Client: My target is an archaeal DUF835 domain-containing protein: MKLTQGKFYLFEERVPLRTHQVLRKELDKGRKTLYISKNPPRLLRTQLDFDETRLSTMWLSARPSPECIPPMNLNIFEKNIMDFLEENHDGIVVLNGLDVLEMWNGFRPVLDVLARTQERVNSNGSNLLISLDPHNHYPEKLVKLEDISDEVISSYA

My starting design is a 65-residue minibinder: DEIILTKQDGKNASKVIVHSAKEIQRLVKEWEKSGGDEVIKEHILLEIEDLAGQIKAFKNWLEKN

Backbone model:
């Protein structure tokens, strides 16, 4: 699968397998990535052998650490993304943990941040990749997420 | 930075704490199934640190409100 720059891709999958396959190809091209994950990224890097010089990882966690983004603070979440995109005009933002953000903040504020992020990636030629399991989301909320995405890649029939 | 919960976050916190505890329980089941995999054990320990942070933030919020 080939990414089109400037687009928000929503990957509907139980685990981020297709997202990681796409990301590996983009990292091989030299693109820089901010990967924000509900799972500890140190364990992810051990398993996936990604190029560490191009991949910055942050954990959605209340653990007080510079490698962590507190999931209940959408301002910090958005600032990390926007700062990264300003520094890296063709960069890639990966999110695996939308459900954690929703649980803390509610759906609408999270959707608003994602819509602003989509506008930024459209304007500067970067990408947003979100991996989620559609079974963890109410159908009407999933439709709204799909509506703000540029492309939906589903592993389900 | 110090984690400060909004009023809405404070109302959600007990439910998120329960969810995080259930995820730890799921990981313990995986750890048992694996025969004691050290990587899964490290994951559990990190999730415990996350849960401790959530509990601290909620406690602080309750004391202020």
């Amino acid at each position: 699968m080939k990414l089109t720059q400037g687009k928000f891709y929503l990957f509907e999958e139980r685990v981020p397998l297709r997202t990681h396959q796409v990301l590996r190809k983009e990292l091989d091209k030299g693109r820089k990535t901010l990967y924000i994950s509900k799972n500890p990224p140190r364990l992810l890097r051990t398993q996936l052998d990604f190029d560490e010089t191009r991949l910055s990882t942050m954990w959605l966690s209340a653990r007080p650490s510079p490698e962590c983004i507190p999931p209940m603070n959408l301002n910090i979440f958005e600032k990390n993304i926007m700062d990264f995109l300003e520094e890296n005009h063709d960069g890639i933002v990966v999110l695996n943990g939308l459900d954690v953000l929703e649980m803390w903040n509610g759906f609408r504020p999270v959707l608003d941040v994602l819509a602003r992020t989509q506008e930024r990636v459209n304007s500067n030629g970067s990408n947003l990749l979100i991996s989620l399991d559609p079974h963890n989301h109410y159908p009407e909320k999933l439709v709204k997420l799909e509506d703000i995405s540029d492309e939906v890649i589903s592993s389900y029939a | 930075d110090e984690i400060i919960l909004t009023k809405q976050d404070g109302k959600n916190a007990s439910k998120v704490i329960v969810h995080s505890a259930k995820e730890i329980q799921r990981l313990v089941k995986e750890w048992e199934k694996s025969g004691g995999d050290e990587v899964i054990k490290e994951h559990i320990l990190l999730e415990i640190e996350d849960l401790a942070g959530q509990i601290k933030a909620f406690k602080n919020w309750l004391e202020k409100n």

Where do they meet?

Consultant: The complexes are computer models, so structures and binding outcomes alike are predicted rather than measured. The binder's opening loop and first helix cover a largely hydrophobic target patch that includes Met72, Met103 and Trp104. Its second helix lies across the target's Pro40, Leu43, Trp59, Ser61 and Ala62, flanked by Arg42 and Arg63. The starting design is our initial reference.

Client: What does Val39Phe/Glu47Arg do to the binder?

Consultant: The modelled interaction gets stronger, and this variant becomes the reference. In the second helix, Phe39 rests against target Leu43, which valine only grazed. Glu47 made little contact, whereas Arg47 hydrogen-bonds to the target's Asn39 and Lys38 backbone. Arginine's reach and hydrogen-bond donors plausibly suit that loop, though the pair doesn't separate the two contributions.

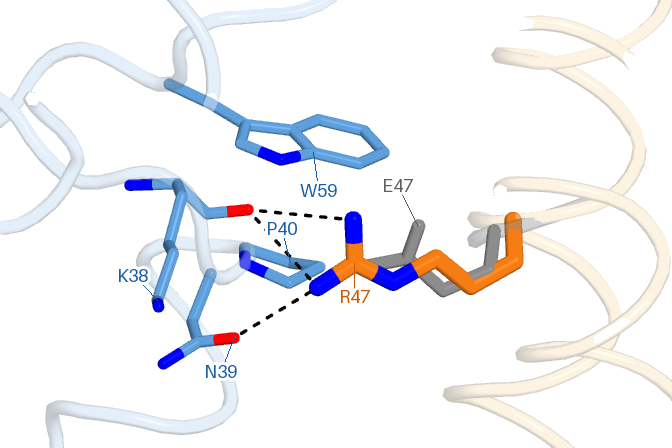
Glu47Arg beside target Lys38, Asn39, Pro40 and Trp59, with the old side chain gray, the new one orange and target residues blue. Here and below, any dashes link polar atoms that lie close in one sampled model; the description keeps to bonds found in a majority of the models.

Client: And His43Trp?

Consultant: It underperforms in silico, so histidine stays. Both rings lie against the target's Pro40 and Leu43, and the contacts don't explain the difference. Perhaps the bulkier indole fits less comfortably.

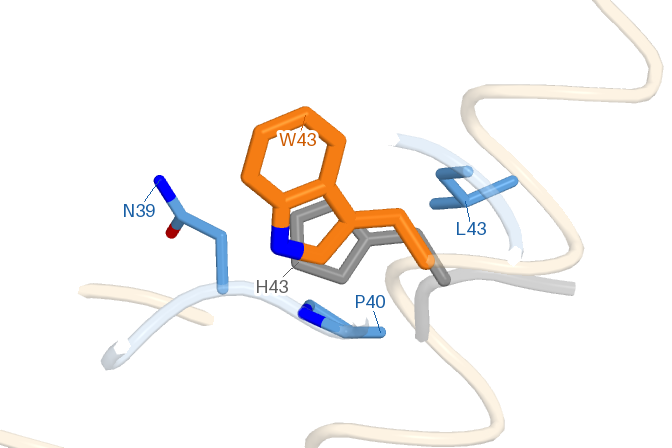
His43Trp with target Asn39, Pro40 and Leu43.

Client: How does Ala13Lys/Glu42Arg fare?

Consultant: It is strongly disfavored by the calculation, which finds no reliable placement for the binder. In the reference, Ala13 of the first helix sits against target Trp104, and Glu42 of the second forms a salt bridge with target Arg42. Lysine might crowd the tryptophan, and arginine would face a like charge. Either could be responsible.

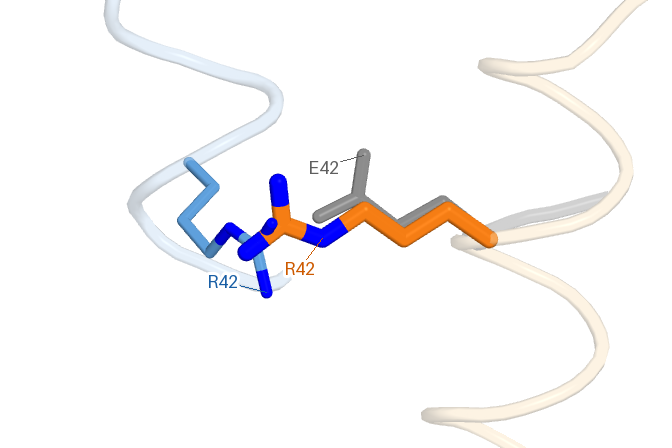
Glu42Arg near target Arg42, with the variant overlaid on the reference pose.

Client: What about His19Lys/Arg47Ile/Glu49Asp?

Consultant: That combination comes out behind in the prediction. Lys19 still touches target Met103, and Asp49 preserves the salt bridge to target Arg63. Ile47 leans on target Trp59 but cannot make arginine's hydrogen bonds, and the binder's Ile3 leaves target Pro70. The missing hydrogen bonds are a likely cost, although no mutation is isolated here.

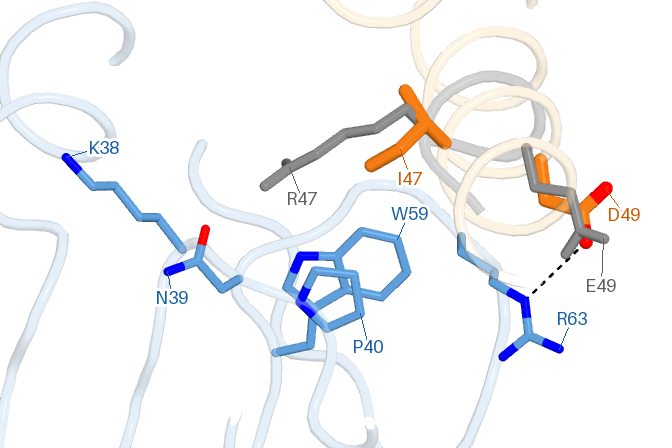
Arg47Ile and Glu49Asp with target Lys38, Asn39, Pro40, Trp59 and Arg63.

Client: Where does Glu42Phe/Glu49Ser land?

Consultant: Far behind in the prediction, with no trustworthy binding arrangement. These two glutamates pair with the target's Arg42 and Arg63, respectively. Neither replacement is charged, so I suspect the second helix loses its electrostatic match to both arginines.

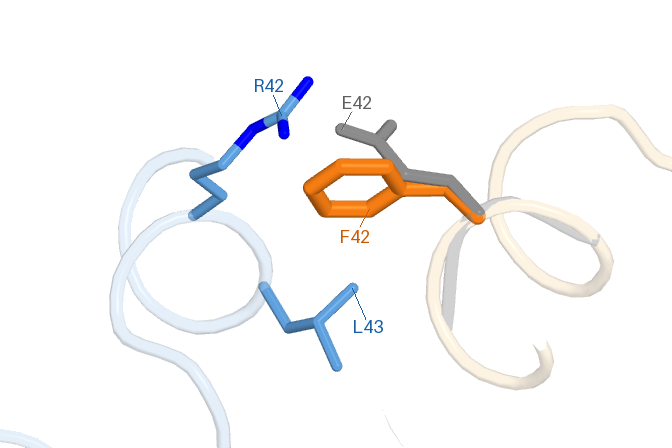
Glu42Phe near target Arg42 and Leu43, with the variant superimposed on the reference pose.

Client: What happens with Val16Pro/Glu23Leu/Gly53His?

Consultant: It outperforms the reference in silico and replaces it. In the second helix, Gly53 scarcely reached target Ala62, while His53 lies against Ala62, Arg63 and Pro64. In the first, Pro16 keeps valine's contacts with target Met103 and Trp104, and neither residue at 23 consistently meets the target. Binder Ile3 loses target Pro70, and binder Glu42 stops packing against target Arg42 but retains the salt bridge. Histidine's added surface is a plausible source of the gain, though the three mutations come together.

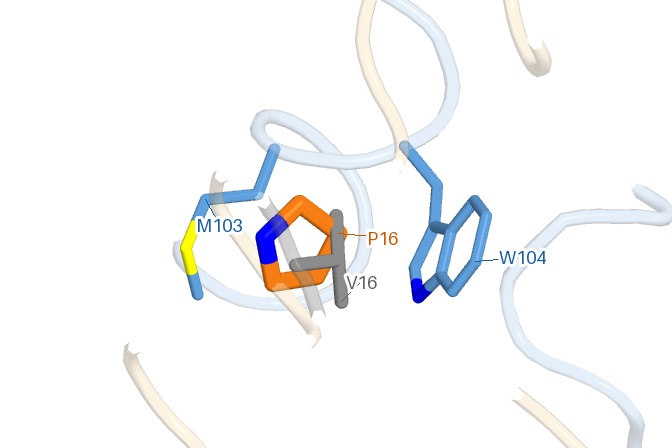
Val16Pro beside target Met103 and Trp104.

Client: How about Asp50Ser alone?

Consultant: It is predicted to be highly deleterious, and the binder's position becomes uncertain. Asp50, in the second helix, nestles against target Trp59 and Ser61 and hydrogen-bonds to Ser61 and the Ala62 backbone. Serine is polar too, but its shorter side chain and single oxygen probably cannot reproduce that network.

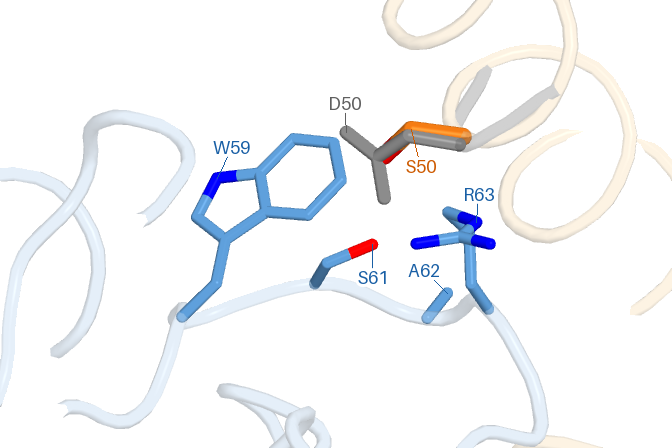
Asp50Ser with target Trp59, Ser61, Ala62 and Arg63, the variant overlaid on the reference pose.

Client: And Glu42Lys?

Consultant: The calculation heavily disfavors it and yields no dependable complex. Lysine replaces the acidic partner of target Arg42 with a positive charge. This single mutation is enough to do the damage, and together with the arginine and phenylalanine variants it suggests that binder position 42 needs an acid.

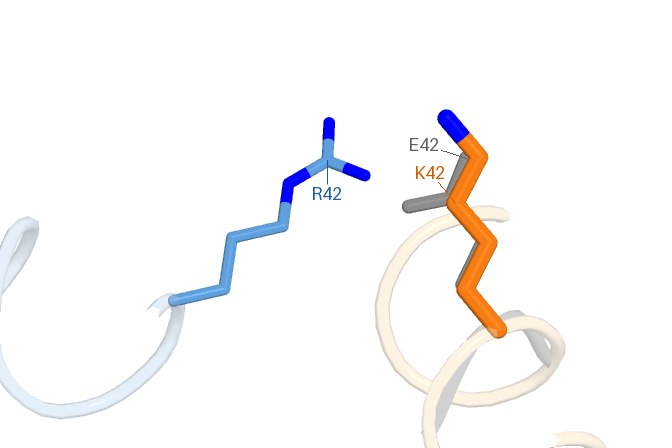
Glu42Lys near target Arg42, with the variant placed on the reference pose.

Client: What does Asp9Ile/Pro16Ile/Glu49Trp give?

Consultant: A much weaker modelled interaction. In the first helix, Ile9 packs against target Met72 and Trp104, which aspartate only brushed, and Ile16 keeps proline's partners. However, Trp49 touches target Arg63 without a salt bridge, and binder Asn12 loses its hydrogen bond to the Trp104 backbone. Those polar losses may outweigh the added packing, so this doesn't tell us how Ile9 would fare alone.

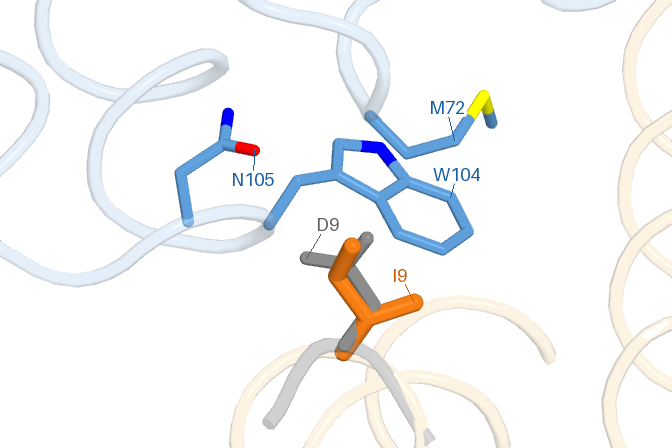
Asp9Ile with target Met72, Trp104 and Asn105.

Client: How does Asp50Glu/Gln54Glu compare?

Consultant: It underperforms badly in silico, leaving no credible pose. Glutamate retains the charge at binder position 50, but its extra carbon may misalign the hydrogen bonds to target Ser61 and Ala62. Gln54Glu also puts a charge where neutral glutamine lay against target Trp104, so the blame can't be assigned.

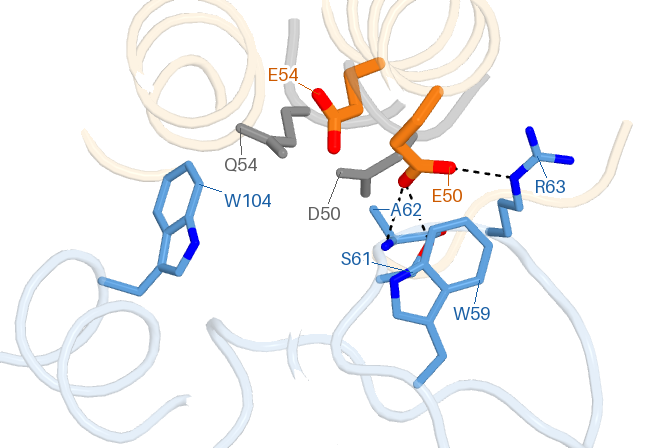
Asp50Glu and Gln54Glu with target Trp59, Ser61, Ala62, Arg63 and Trp104.

Client: What about the reversion Phe39Val?

Consultant: It is predicted to be neutral, and the reference keeps phenylalanine. Here Phe39 only skims target Arg42, and valine only skims target Leu43. The ring seems dispensable, which points to Glu47Arg as the likelier source of their earlier joint gain.

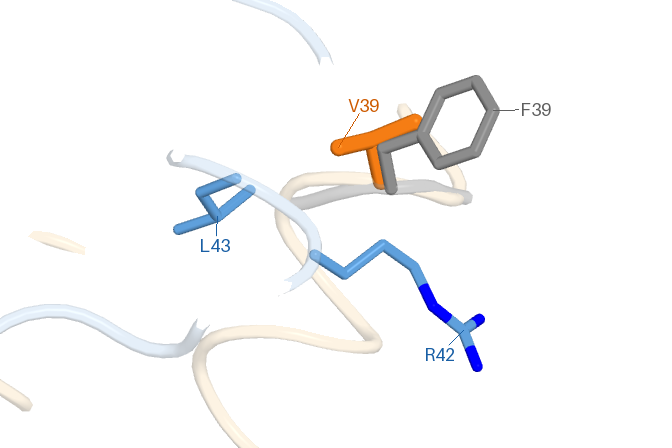
Phe39Val beside target Arg42 and Leu43.

Client: And Gln8Leu/Ala13Met?

Consultant: The modelled interaction gets weaker. Gln8, in the first helix, had marginal contact with target Trp104, and Leu8 has no consistent partner. Met13 still meets Trp104, but the binder shifts: its Ile3 leaves target Ala62, and its Leu5 leaves Met72 and Trp104. A larger residue at 13 may push the binder aside, which would also fit the lysine variant, though neither appears alone.

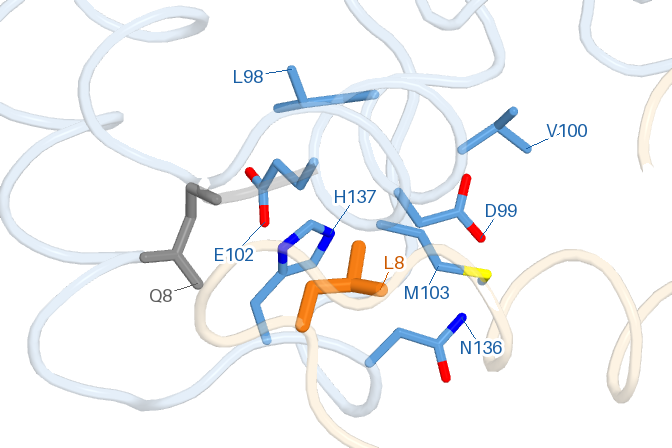
Gln8Leu with target residues including Val100, Glu102, Met103 and His137, the old binder overlaid on the new pose.

Client: What comes of His43Glu/Leu46Glu?

Consultant: It falls well behind in the prediction, despite two new salt bridges from the second helix. Glu43 pairs with target Lys38 but gives up histidine's packing on Pro40 and Leu43. Glu46 pairs with target Arg63 while still lying against Pro40 and Trp59, and binder Arg47 loses contact with Trp59. Placing charge on this nonpolar surface probably costs more than the bridges return.

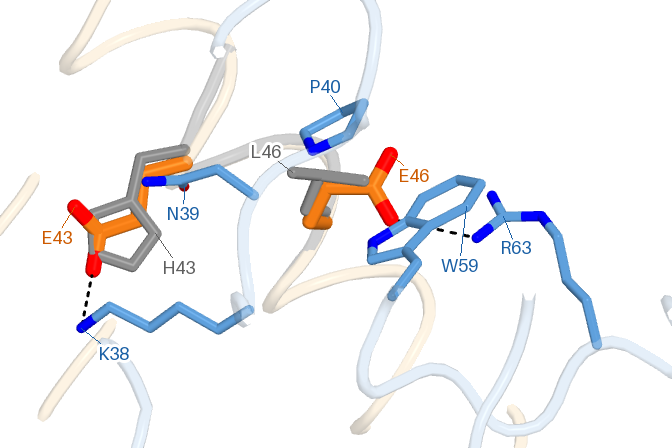
His43Glu and Leu46Glu with target Lys38, Asn39, Pro40, Trp59 and Arg63, the old binder overlaid on the new pose.

Client: How is Leu5Tyr/Glu49Gly judged?

Consultant: It is sharply disfavored by the calculation, with no well-defined complex. Leu5, in the opening loop, tucks against target Met72 and Trp104, where tyrosine might be too large. Glycine removes the salt bridge to target Arg63 and tends to loosen helices. Both are plausible causes.

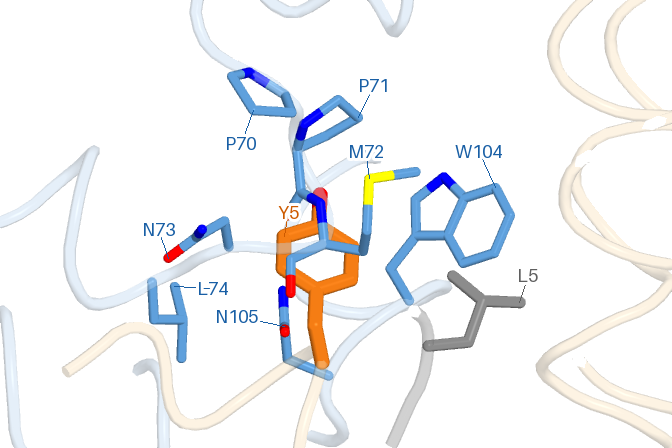
Leu5Tyr near target Pro70, Met72, Trp104 and Asn105, with the variant superimposed on the reference pose.

Client: What about Asn12Tyr/Pro16Phe?

Consultant: The modelled interaction gets far weaker. Both aromatics find extra partners, Tyr12 reaching target Asn105 and Phe16 reaching target Val100, while the contacts with Met103 and Trp104 persist. But Asn12's hydrogen bond to the Trp104 backbone disappears. I infer that extra bulk is a poor substitute for that bond, though crowding at 16 could also contribute.

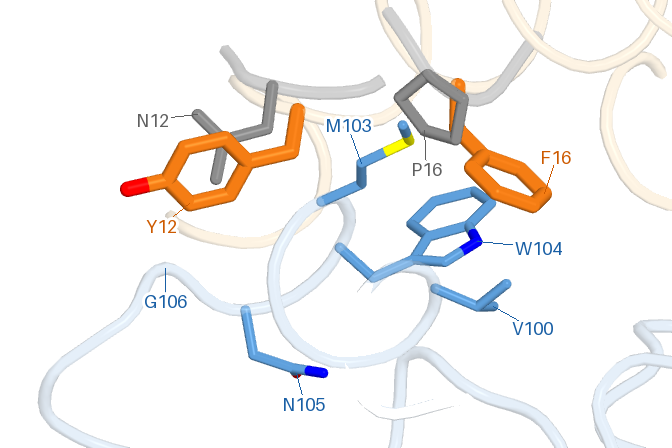
Asn12Tyr and Pro16Phe with target Val100, Met103, Trp104, Asn105 and Gly106.

Client: And Arg47Tyr/Asp50Met?

Consultant: That pair is predicted to be severely deleterious, and the binder cannot be placed with confidence. It removes the side chains that hydrogen-bond to target Lys38 and Asn39 on one side of Trp59, and to Ser61 and Ala62 on the other. Given the serine result, losing Asp50 might suffice.

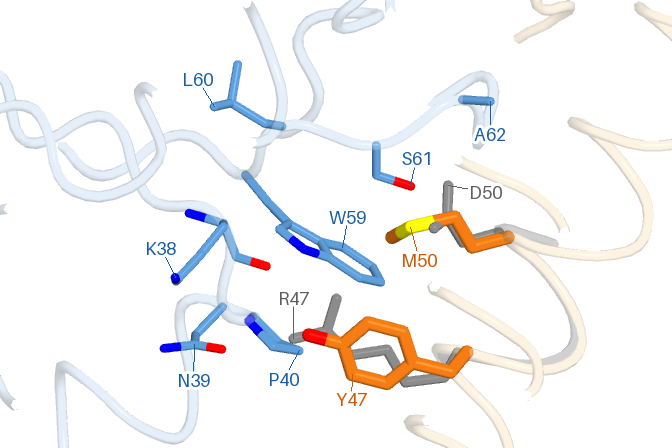
Arg47Tyr and Asp50Met near target Lys38, Asn39, Trp59, Ser61 and Ala62, the variant overlaid on the reference pose.

Client: What does Asp9Thr do?

Consultant: It outperforms the reference in silico by a wide margin and is carried forward. Aspartate made only glancing contact with target Met72, Trp104 and Asn105, whereas threonine packs against all three. A small, uncharged side chain with a methyl group probably suits this mostly hydrophobic patch better than a carboxylate. Unlike in the Ile9 variant, binder Asn12 keeps its hydrogen bond and Glu49 its salt bridge.

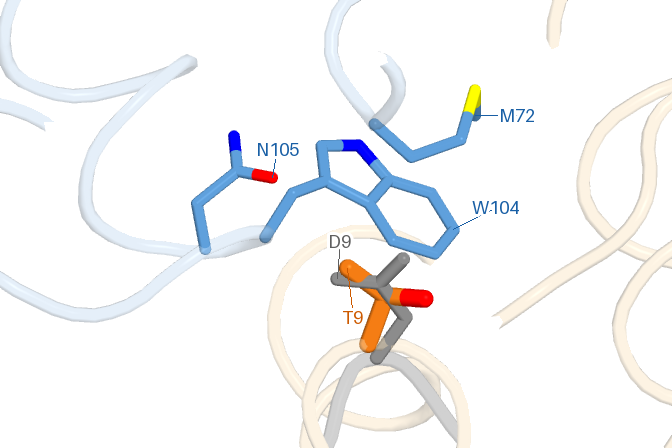
Asp9Thr with target Met72, Trp104 and Asn105.

Client: Which design is best overall?

Consultant: That one, carrying Asp9Thr/Val16Pro/Glu23Leu/Val39Phe/Glu47Arg/Gly53His. It comes out far ahead of the start in the prediction, with a confidently modelled interface: DEIILTKQTGKNASKPIVHSAKLIQRLVKEWEKSGGDEFIKEHILLRIEDLAHQIKAFKNWLEKN

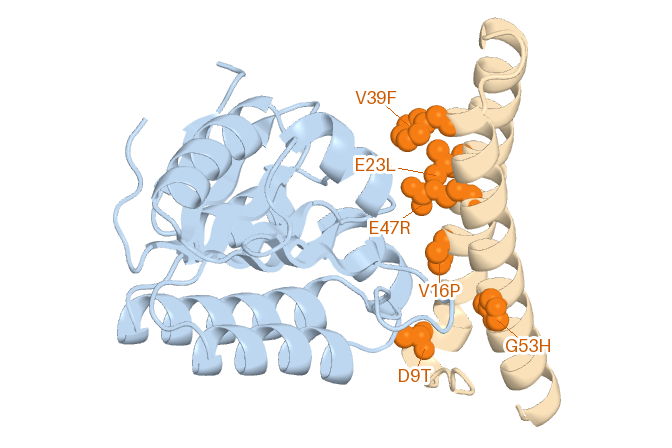
The final complex, with the target pale blue, the binder pale orange and side chains that differ from the start as orange spheres.

Client: So what does this target want from a binder?

Consultant: Around the target's Met72, Met103 and Trp104, the predictions favor modest, uncharged binder side chains. Threonine at 9 has the clearest support, alongside Leu5, Ala13, Pro16 and the hydrogen-bonding Asn12.

Along the binder's second helix, they favor precisely placed polar groups: Asp50 for target Ser61 and Ala62, Glu42 for target Arg42 and, on evidence from combined mutations, Arg47 for the target's Lys38 and Asn39 and Glu49 for its Arg63. Binder His43, Leu46 and His53 supply packing, while position 39 accepts valine or phenylalanine.

The predictions argue against replacing Asp50, putting positive charge at 42, enlarging His43 to tryptophan, or setting acids against the target's Pro40 and Trp59 from binder positions 43 and 46. They also disfavor variants that gain bulk while giving up a hydrogen bond or salt bridge.